A minibinder for a Christensenella MarR-type protein

One arginine stood out on this largely helical site, pairing with acidic side chains of the binder beside a long run of leucines, valines and aromatic rings. It belonged to our target, an HTH marR-type domain-containing protein from Christensenella. All the structures and binding effects here came from computer models, and none was measured.

The target sequence: MTGYDEKHLRPLLYLSRKLKKLYGKKCAEAGSAFGLAQCEMDVLLFLANNRGFDTAMDVVKYRSVSKALVSKAVESLAARGYLRTHTDPGDRRYTHLVLTDEAAPAVRALQGAQAAFVEILKNETTPEERAVMAAVLGRLCQKFEND

The starting binder, 71 residues with three helices: PFFNDDLSPDEKFSKLVIEILESSLSFVLLALLLYPSRKAVKSGAKSEEEKEKDIDKAVDFVVSVLEIINQ

The two are predicted to dock like this:
Amino acid sequence: MTGYDEKHLRPLLYLSRKLKKLYGKKCAEAGSAFGLAQCEMDVLLFLANNRGFDTAMDVVKYRSVSKALVSKAVESLAARGYLRTHTDPGDRRYTHLVLTDEAAPAVRALQGAQAAFVEILKNETTPEERAVMAAVLGRLCQKFEND
Amino acid sequence: PFFNDDLSPDEKFSKLVIEILESSLSFVLLALLLYPSRKAVKSGAKSEEEKEKDIDKAVDFVVSVLEIINQ
């Protein structure tokens, strides 16, 4: 156990940091052309990629980002005309977020950054490696479903 | 539990990576899936039995790391 941790932890952390740096670079390139801060990019991508989840609280829960940061990002994006908001008629705690057509170029650029990141991963891995990854994930999911 | 639609393997991989990136565990989880999977393939296993054992080892690795992170 202990030797296993020391032996593999450093390569795992290095890979994690390399992936973060690469993804961050792709997103920053796309978002800086539109003057977008990180949380603003996160909100736009969340709404574009997750149909059926459209509240500020959904962003907070899914991204584990502070409510204050999400609220500030929503205000900024609304001021730009990238989204519209409305309060849930049944529960005033929920604010619904709707992307506007004005946001489309920014959303396309950010989704393009995500696609570019995925393409790099495809080029750095083999189909066999990706198939094993899927199998590992499948077994982890089964293990934690209490079967 | 993610369902296996009629998506190609490339489309499934793309969807998985994007979903991980939009979660709060993004880069650590992605590394936890990639690192042991690449190591398993490098073992050179030829039979289905050997491949199953390599996948089991990769799963054990991920679980062990998760336990360490939670201590």

We began with S37A, in the binder's second helix. The serine lay against target V132 and M133 and hydrogen-bonded to the M133 backbone. With S37A introduced, the predicted verdict for binding was a large improvement, and we kept the change. Alanine retained only the V132 contact, while binder L34 reached target L15. This greasy spot probably suited a methyl better than a hydroxyl, which is costly to strip of water.

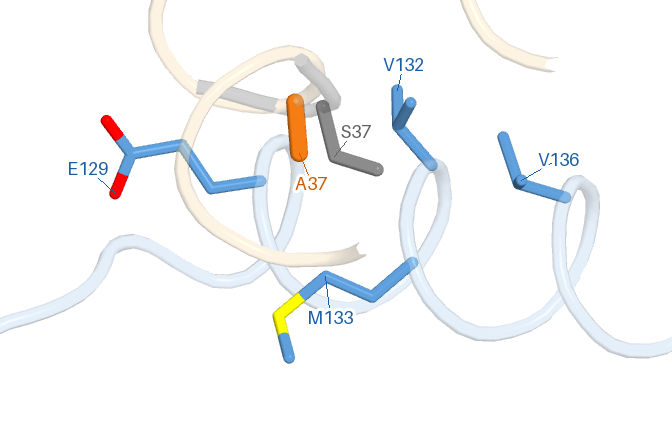
S37A near target V132 and M133, with the old side chain gray, the new one orange and target residues blue. In every panel, a dashed line is a polar contact in that particular model; the discussion ignores those that don't recur across predictions.

Next came F13W, in the first helix, where phenylalanine rested on target L121, K122, R130 and M133. Bearing F13W, the binder was predicted to bind about as strongly as before, so it was not adopted. Tryptophan kept those neighbors and hydrogen-bonded to the R130 backbone, but binder V17 lost some packing, perhaps cancelling the gain.

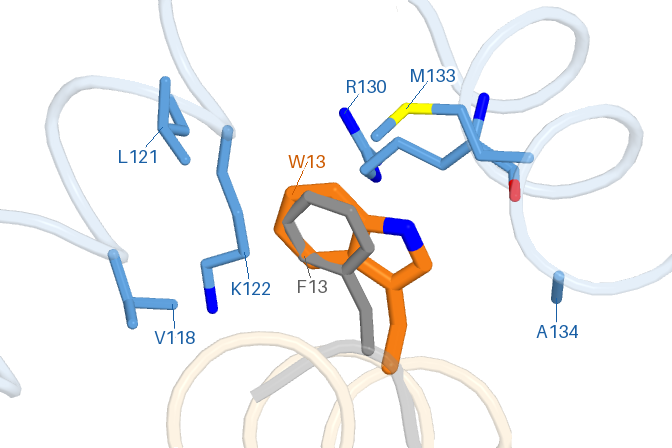
F13W among target L121, K122, R130 and M133.

The next mutant combined F2Y, F3D and F61L. The first two phenylalanines, in the opening loop, touched target L137 and A134, and the third-helix F61 touched H8 and L12. One would expect this mutant to bind more weakly than the best design so far, and we dropped it. Both loop residues lost steady contact, and leucine held only H8. Reduced hydrophobic cover was a plausible cause, though no single change could be blamed.

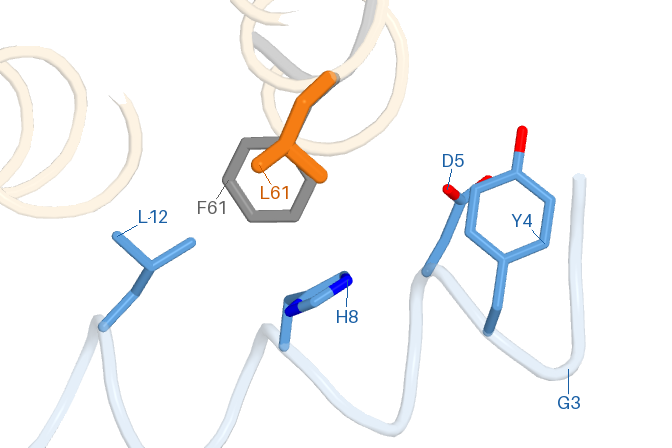
F61L beside target H8 and L12.

Y35L, V62I and S64V also came together. Y35, in the second helix, hydrogen-bonded to target H8 and touched P11; in the third helix, V62 met L140 and S64 met G3 and Y4. In this binder, the trio reduced predicted binding and was discarded. L35 traded H8 for L12 and L15, I62 stayed on L140, and V64 had no steady partner. The lost contacts near the target's N-terminus may have mattered.

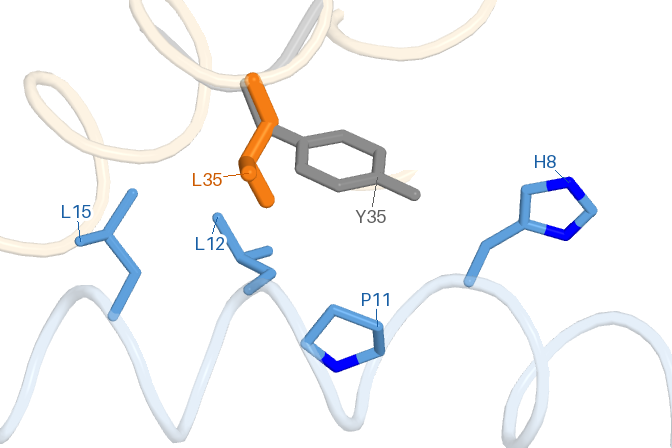
Y35L near target H8, P11, L12 and L15.

E22R reversed a first-helix charge, where glutamate hydrogen-bonded to target N49 and Q114. The variant was expected to show binding on par with the best design so far, and was set aside. Arginine bonded to N50 instead, suggesting that this polar patch offered interchangeable partners.

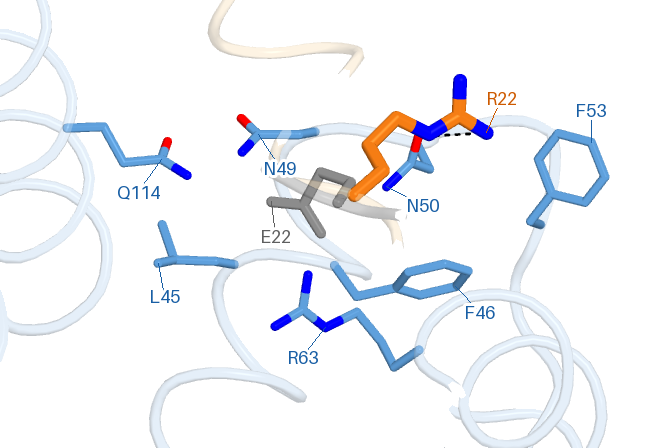
E22R near target N49, N50 and Q114.

Then came F3N, F27M and V28P. F3 touched target A134; in the second helix, F27 lay against L19, K20 and Y23, and both it and V28 made backbone hydrogen bonds to S16. With these introduced, the computed verdict was no real change, and we left them behind. N3 lost A134 and P28 only grazed S16, while M27 kept the ring's hydrophobic neighbors and added F117. Flexible methionine seemed an adequate substitute, at least in this company.

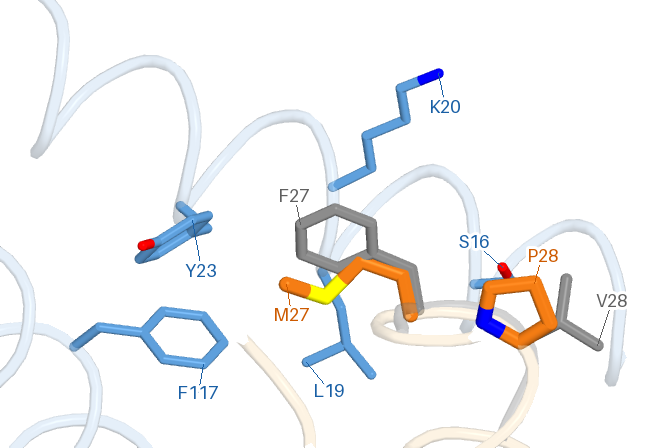
F27M and V28P near target S16, L19, K20, Y23 and F117.

Y35V, on its own, replaced the tyrosine that engaged target H8 and P11. Bearing it, the binder was modelled to bind with essentially unchanged strength, so tyrosine stayed. Valine met L12 instead. The tyrosine's hydrogen bond was apparently dispensable, making its loss a poor explanation for the earlier Y35L combination.

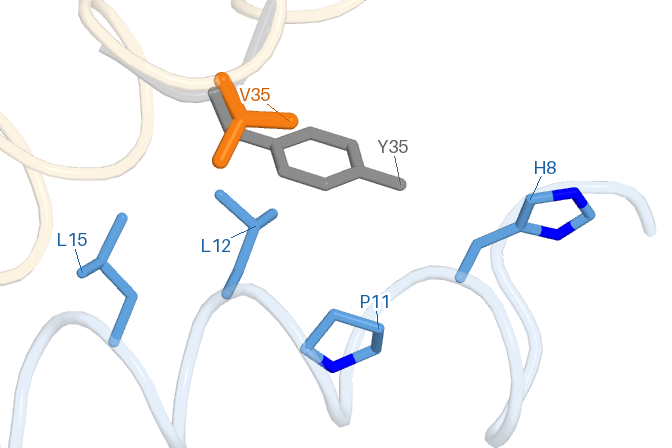
Y35V near target H8, P11 and L12.

S24I altered the loop between the binder's first two helices, where serine touched target S64. One would expect this variant to bind more weakly, and it was rejected. Isoleucine lay against Y62 instead. A bulky, branched side chain may have fitted this polar turn poorly.

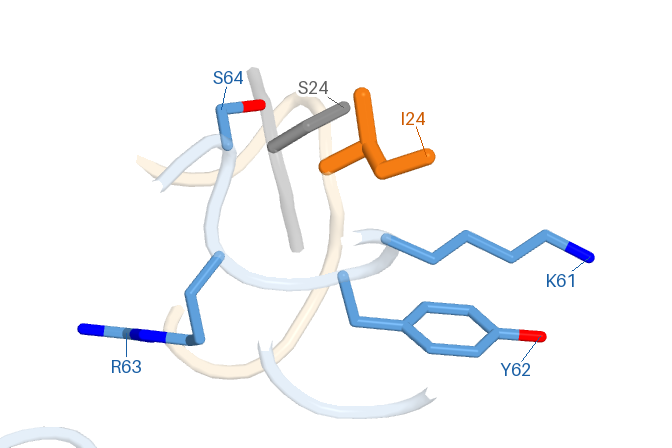
S24I beside target Y62 and S64.

In the same loop, S26R replaced a serine with no steady target contact. The change boosted predicted binding, and joined S37A in the best design so far. Arginine came close to target R63, a like charge, so its contacts in this model did not explain the gain.

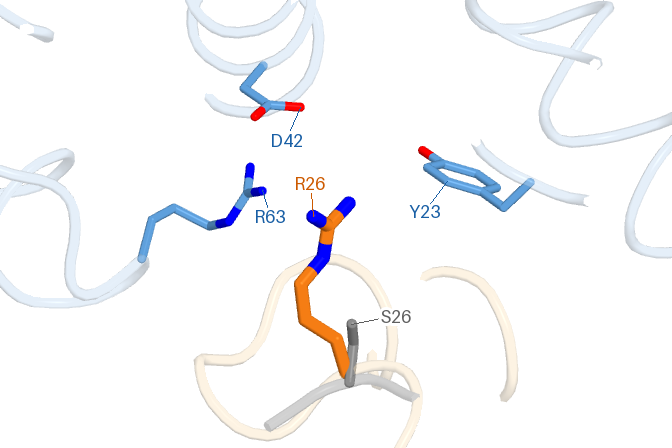
S26R near target Y23, D42 and R63.

The following mutant carried F13W, E22Q and V28E. F13 sat among target L121, K122, R130 and M133, E22 hydrogen-bonded to N49 and Q114 and paired with R63, and V28 brushed S16. It was expected to show stronger binding, and all three changes were carried forward. W13 kept the same neighbors, while Q22 and E28 made only glancing contacts. The gain had no clear structural explanation or single source; F13W alone had been neutral in an earlier background.

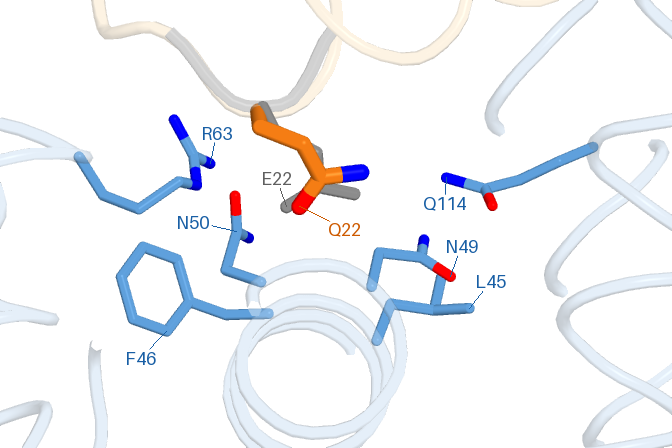
E22Q near target N49, N50, R63 and Q114.

E52N removed a third-helix charge that formed a salt bridge with target R139, the arginine we met at the outset. With E52N introduced, the predicted verdict was little change, and glutamate stayed. Asparagine hydrogen-bonded to R139, so a neutral polar partner seemed sufficient.

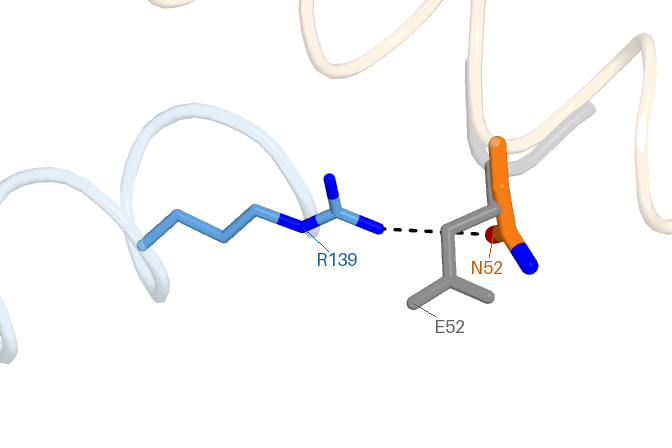
E52N beside target R139.

L21K, L34V and R38D were tried together. First-helix L21 lay against target Y23 and F117. In the second helix, L34 met L15, T125 and M133, while R38 paired with E129 and bonded to the E124 backbone. Bearing these changes, the binder was predicted to bind far less strongly, and we abandoned them. The model could not place it reliably, leaving no contacts to read. A charge among aromatic rings, a shortened hydrophobic side chain and an acid facing an acid were all plausible culprits.

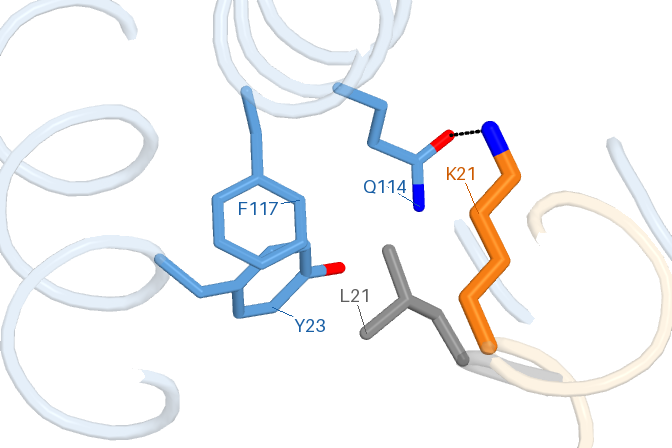
L21K near target Y23, Q114 and F117.

S14K lengthened a first-helix residue that hydrogen-bonded to target K122. One would expect this variant to bind about as tightly as the best design so far, and it was not kept. Lysine leaned on V118, and binder D10 switched its salt bridge from R130 to K122, apparently an even exchange.

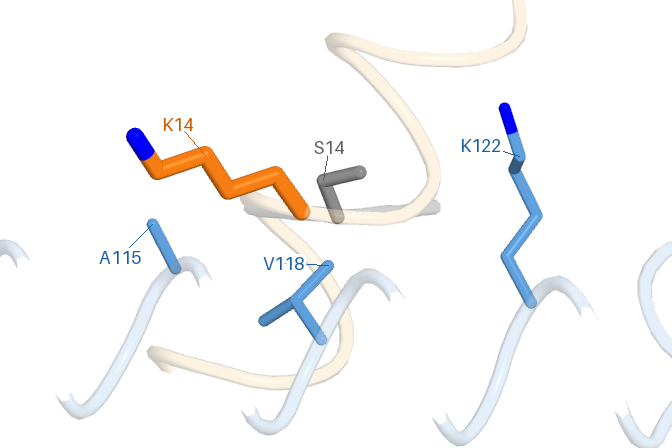
S14K near target V118 and K122.

K57D reversed a third-helix charge resting against target M1 and T2. It did not appreciably alter predicted binding, so lysine remained. Aspartate still touched M1, suggesting that charge mattered little here.

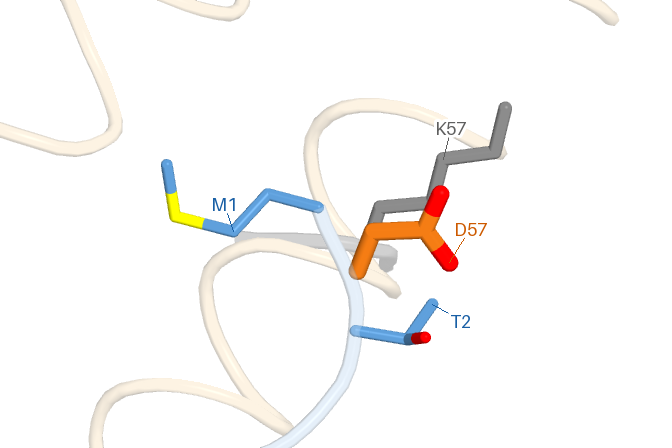
K57D beside target M1 and T2.

V17I enlarged a first-helix residue nestled against target F117, V118 and L121. The variant was expected to show comparable binding, and we passed over it. Isoleucine retained only V118, so the added carbon evidently bought no better fit.

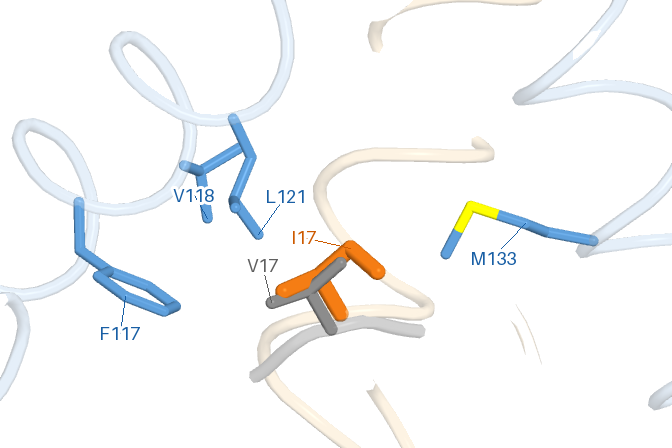
V17I near target F117, V118 and L121.

A58G removed a third-helix methyl that only skimmed target M1 and V136. With A58G introduced, the computed verdict for binding was impairment, and alanine stayed. Glycine still grazed V136. So small a difference in contacts explained little; more likely, glycine's flexibility destabilized the helix.

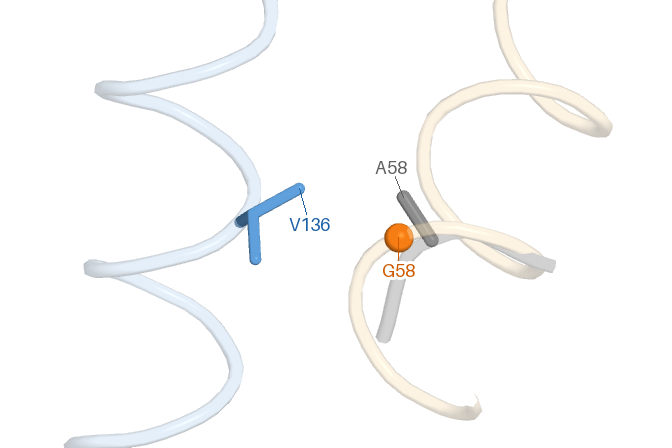
A58G beside target V136.

A31D put an acid in the second helix, where alanine fitted against target L15 and S16. Bearing it, the binder was predicted to bind less strongly, and we declined the change. Aspartate added L12 and a hydrogen bond to the S16 backbone, but binder L32, L34 and Y35 each lost packing. Burying a charge among leucines probably cost more than the bond repaid.

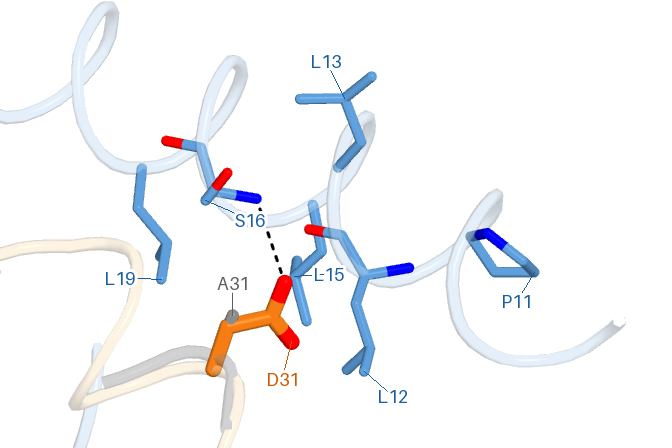
A31D among target L12, L15 and S16.

E52K returned to the glutamate paired with target R139. One would expect this variant to bind more weakly, and it was dropped. Lysine found no steady partner, and binder I55 also lost R139. Since asparagine had been tolerated, repulsion was a likelier cause than the missing salt bridge alone.

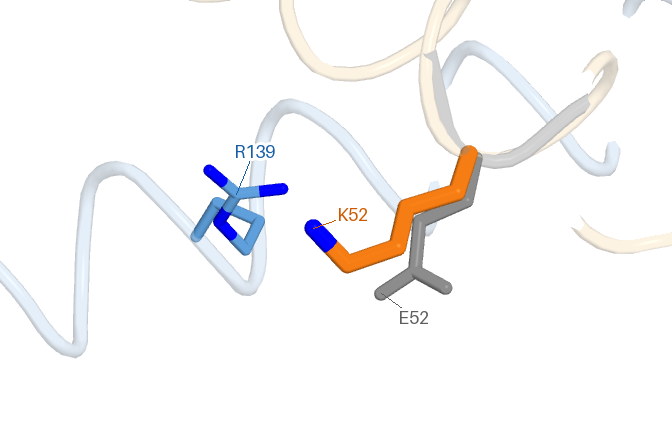
E52K beside target R139.

R26Y replaced the loop arginine, which in the best design so far lay against target R63 and also formed a salt bridge with D42. The change sharply reduced predicted binding and was rejected. Tyrosine kept R63 but lost D42. As serine had also fared worse than arginine, reaching that acid was probably what made arginine valuable.

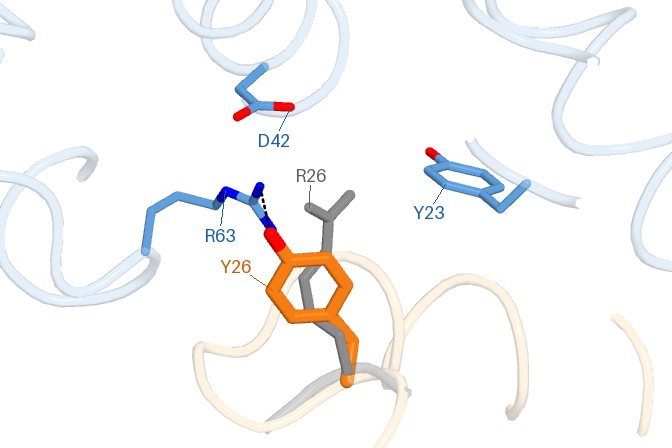
R26Y near target D42 and R63.

The best design overall carried F13W, E22Q, S26R, V28E and S37A. It had a confidently modelled interface and was predicted to bind far better than the starting binder.

Its sequence: PFFNDDLSPDEKWSKLVIEILQSSLRFELLALLLYPARKAVKSGAKSEEEKEKDIDKAVDFVVSVLEIINQ

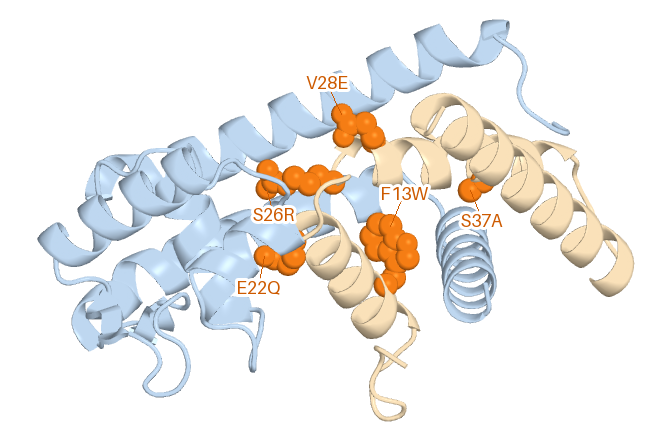
The final complex, with the target pale blue, the binder pale orange and side chains that differ from the start as orange spheres.

So what did this target want? The predictions favored a broad hydrophobic face: an aromatic ring at binder position 13 against target L121 and M133, and nonpolar side chains at 17, 21, 27 and 34 covering F117, Y23, L19 and L15. They favored alanine at 37 against V132, at 31 against L15, and at 58 within the helix. Around that face, they favored arginine at 26 within reach of target D42, and an acid or neutral amide at 52 facing R139. Binder R38 paired with target E129, although it, like L21 and L34, was never tested alone. Positions 14, 22, 35 and 57 tolerated the single changes tried. The predictions argued against a buried acid at 31, a positive charge at 52, glycine at 58, isoleucine at 24 and tyrosine at 26.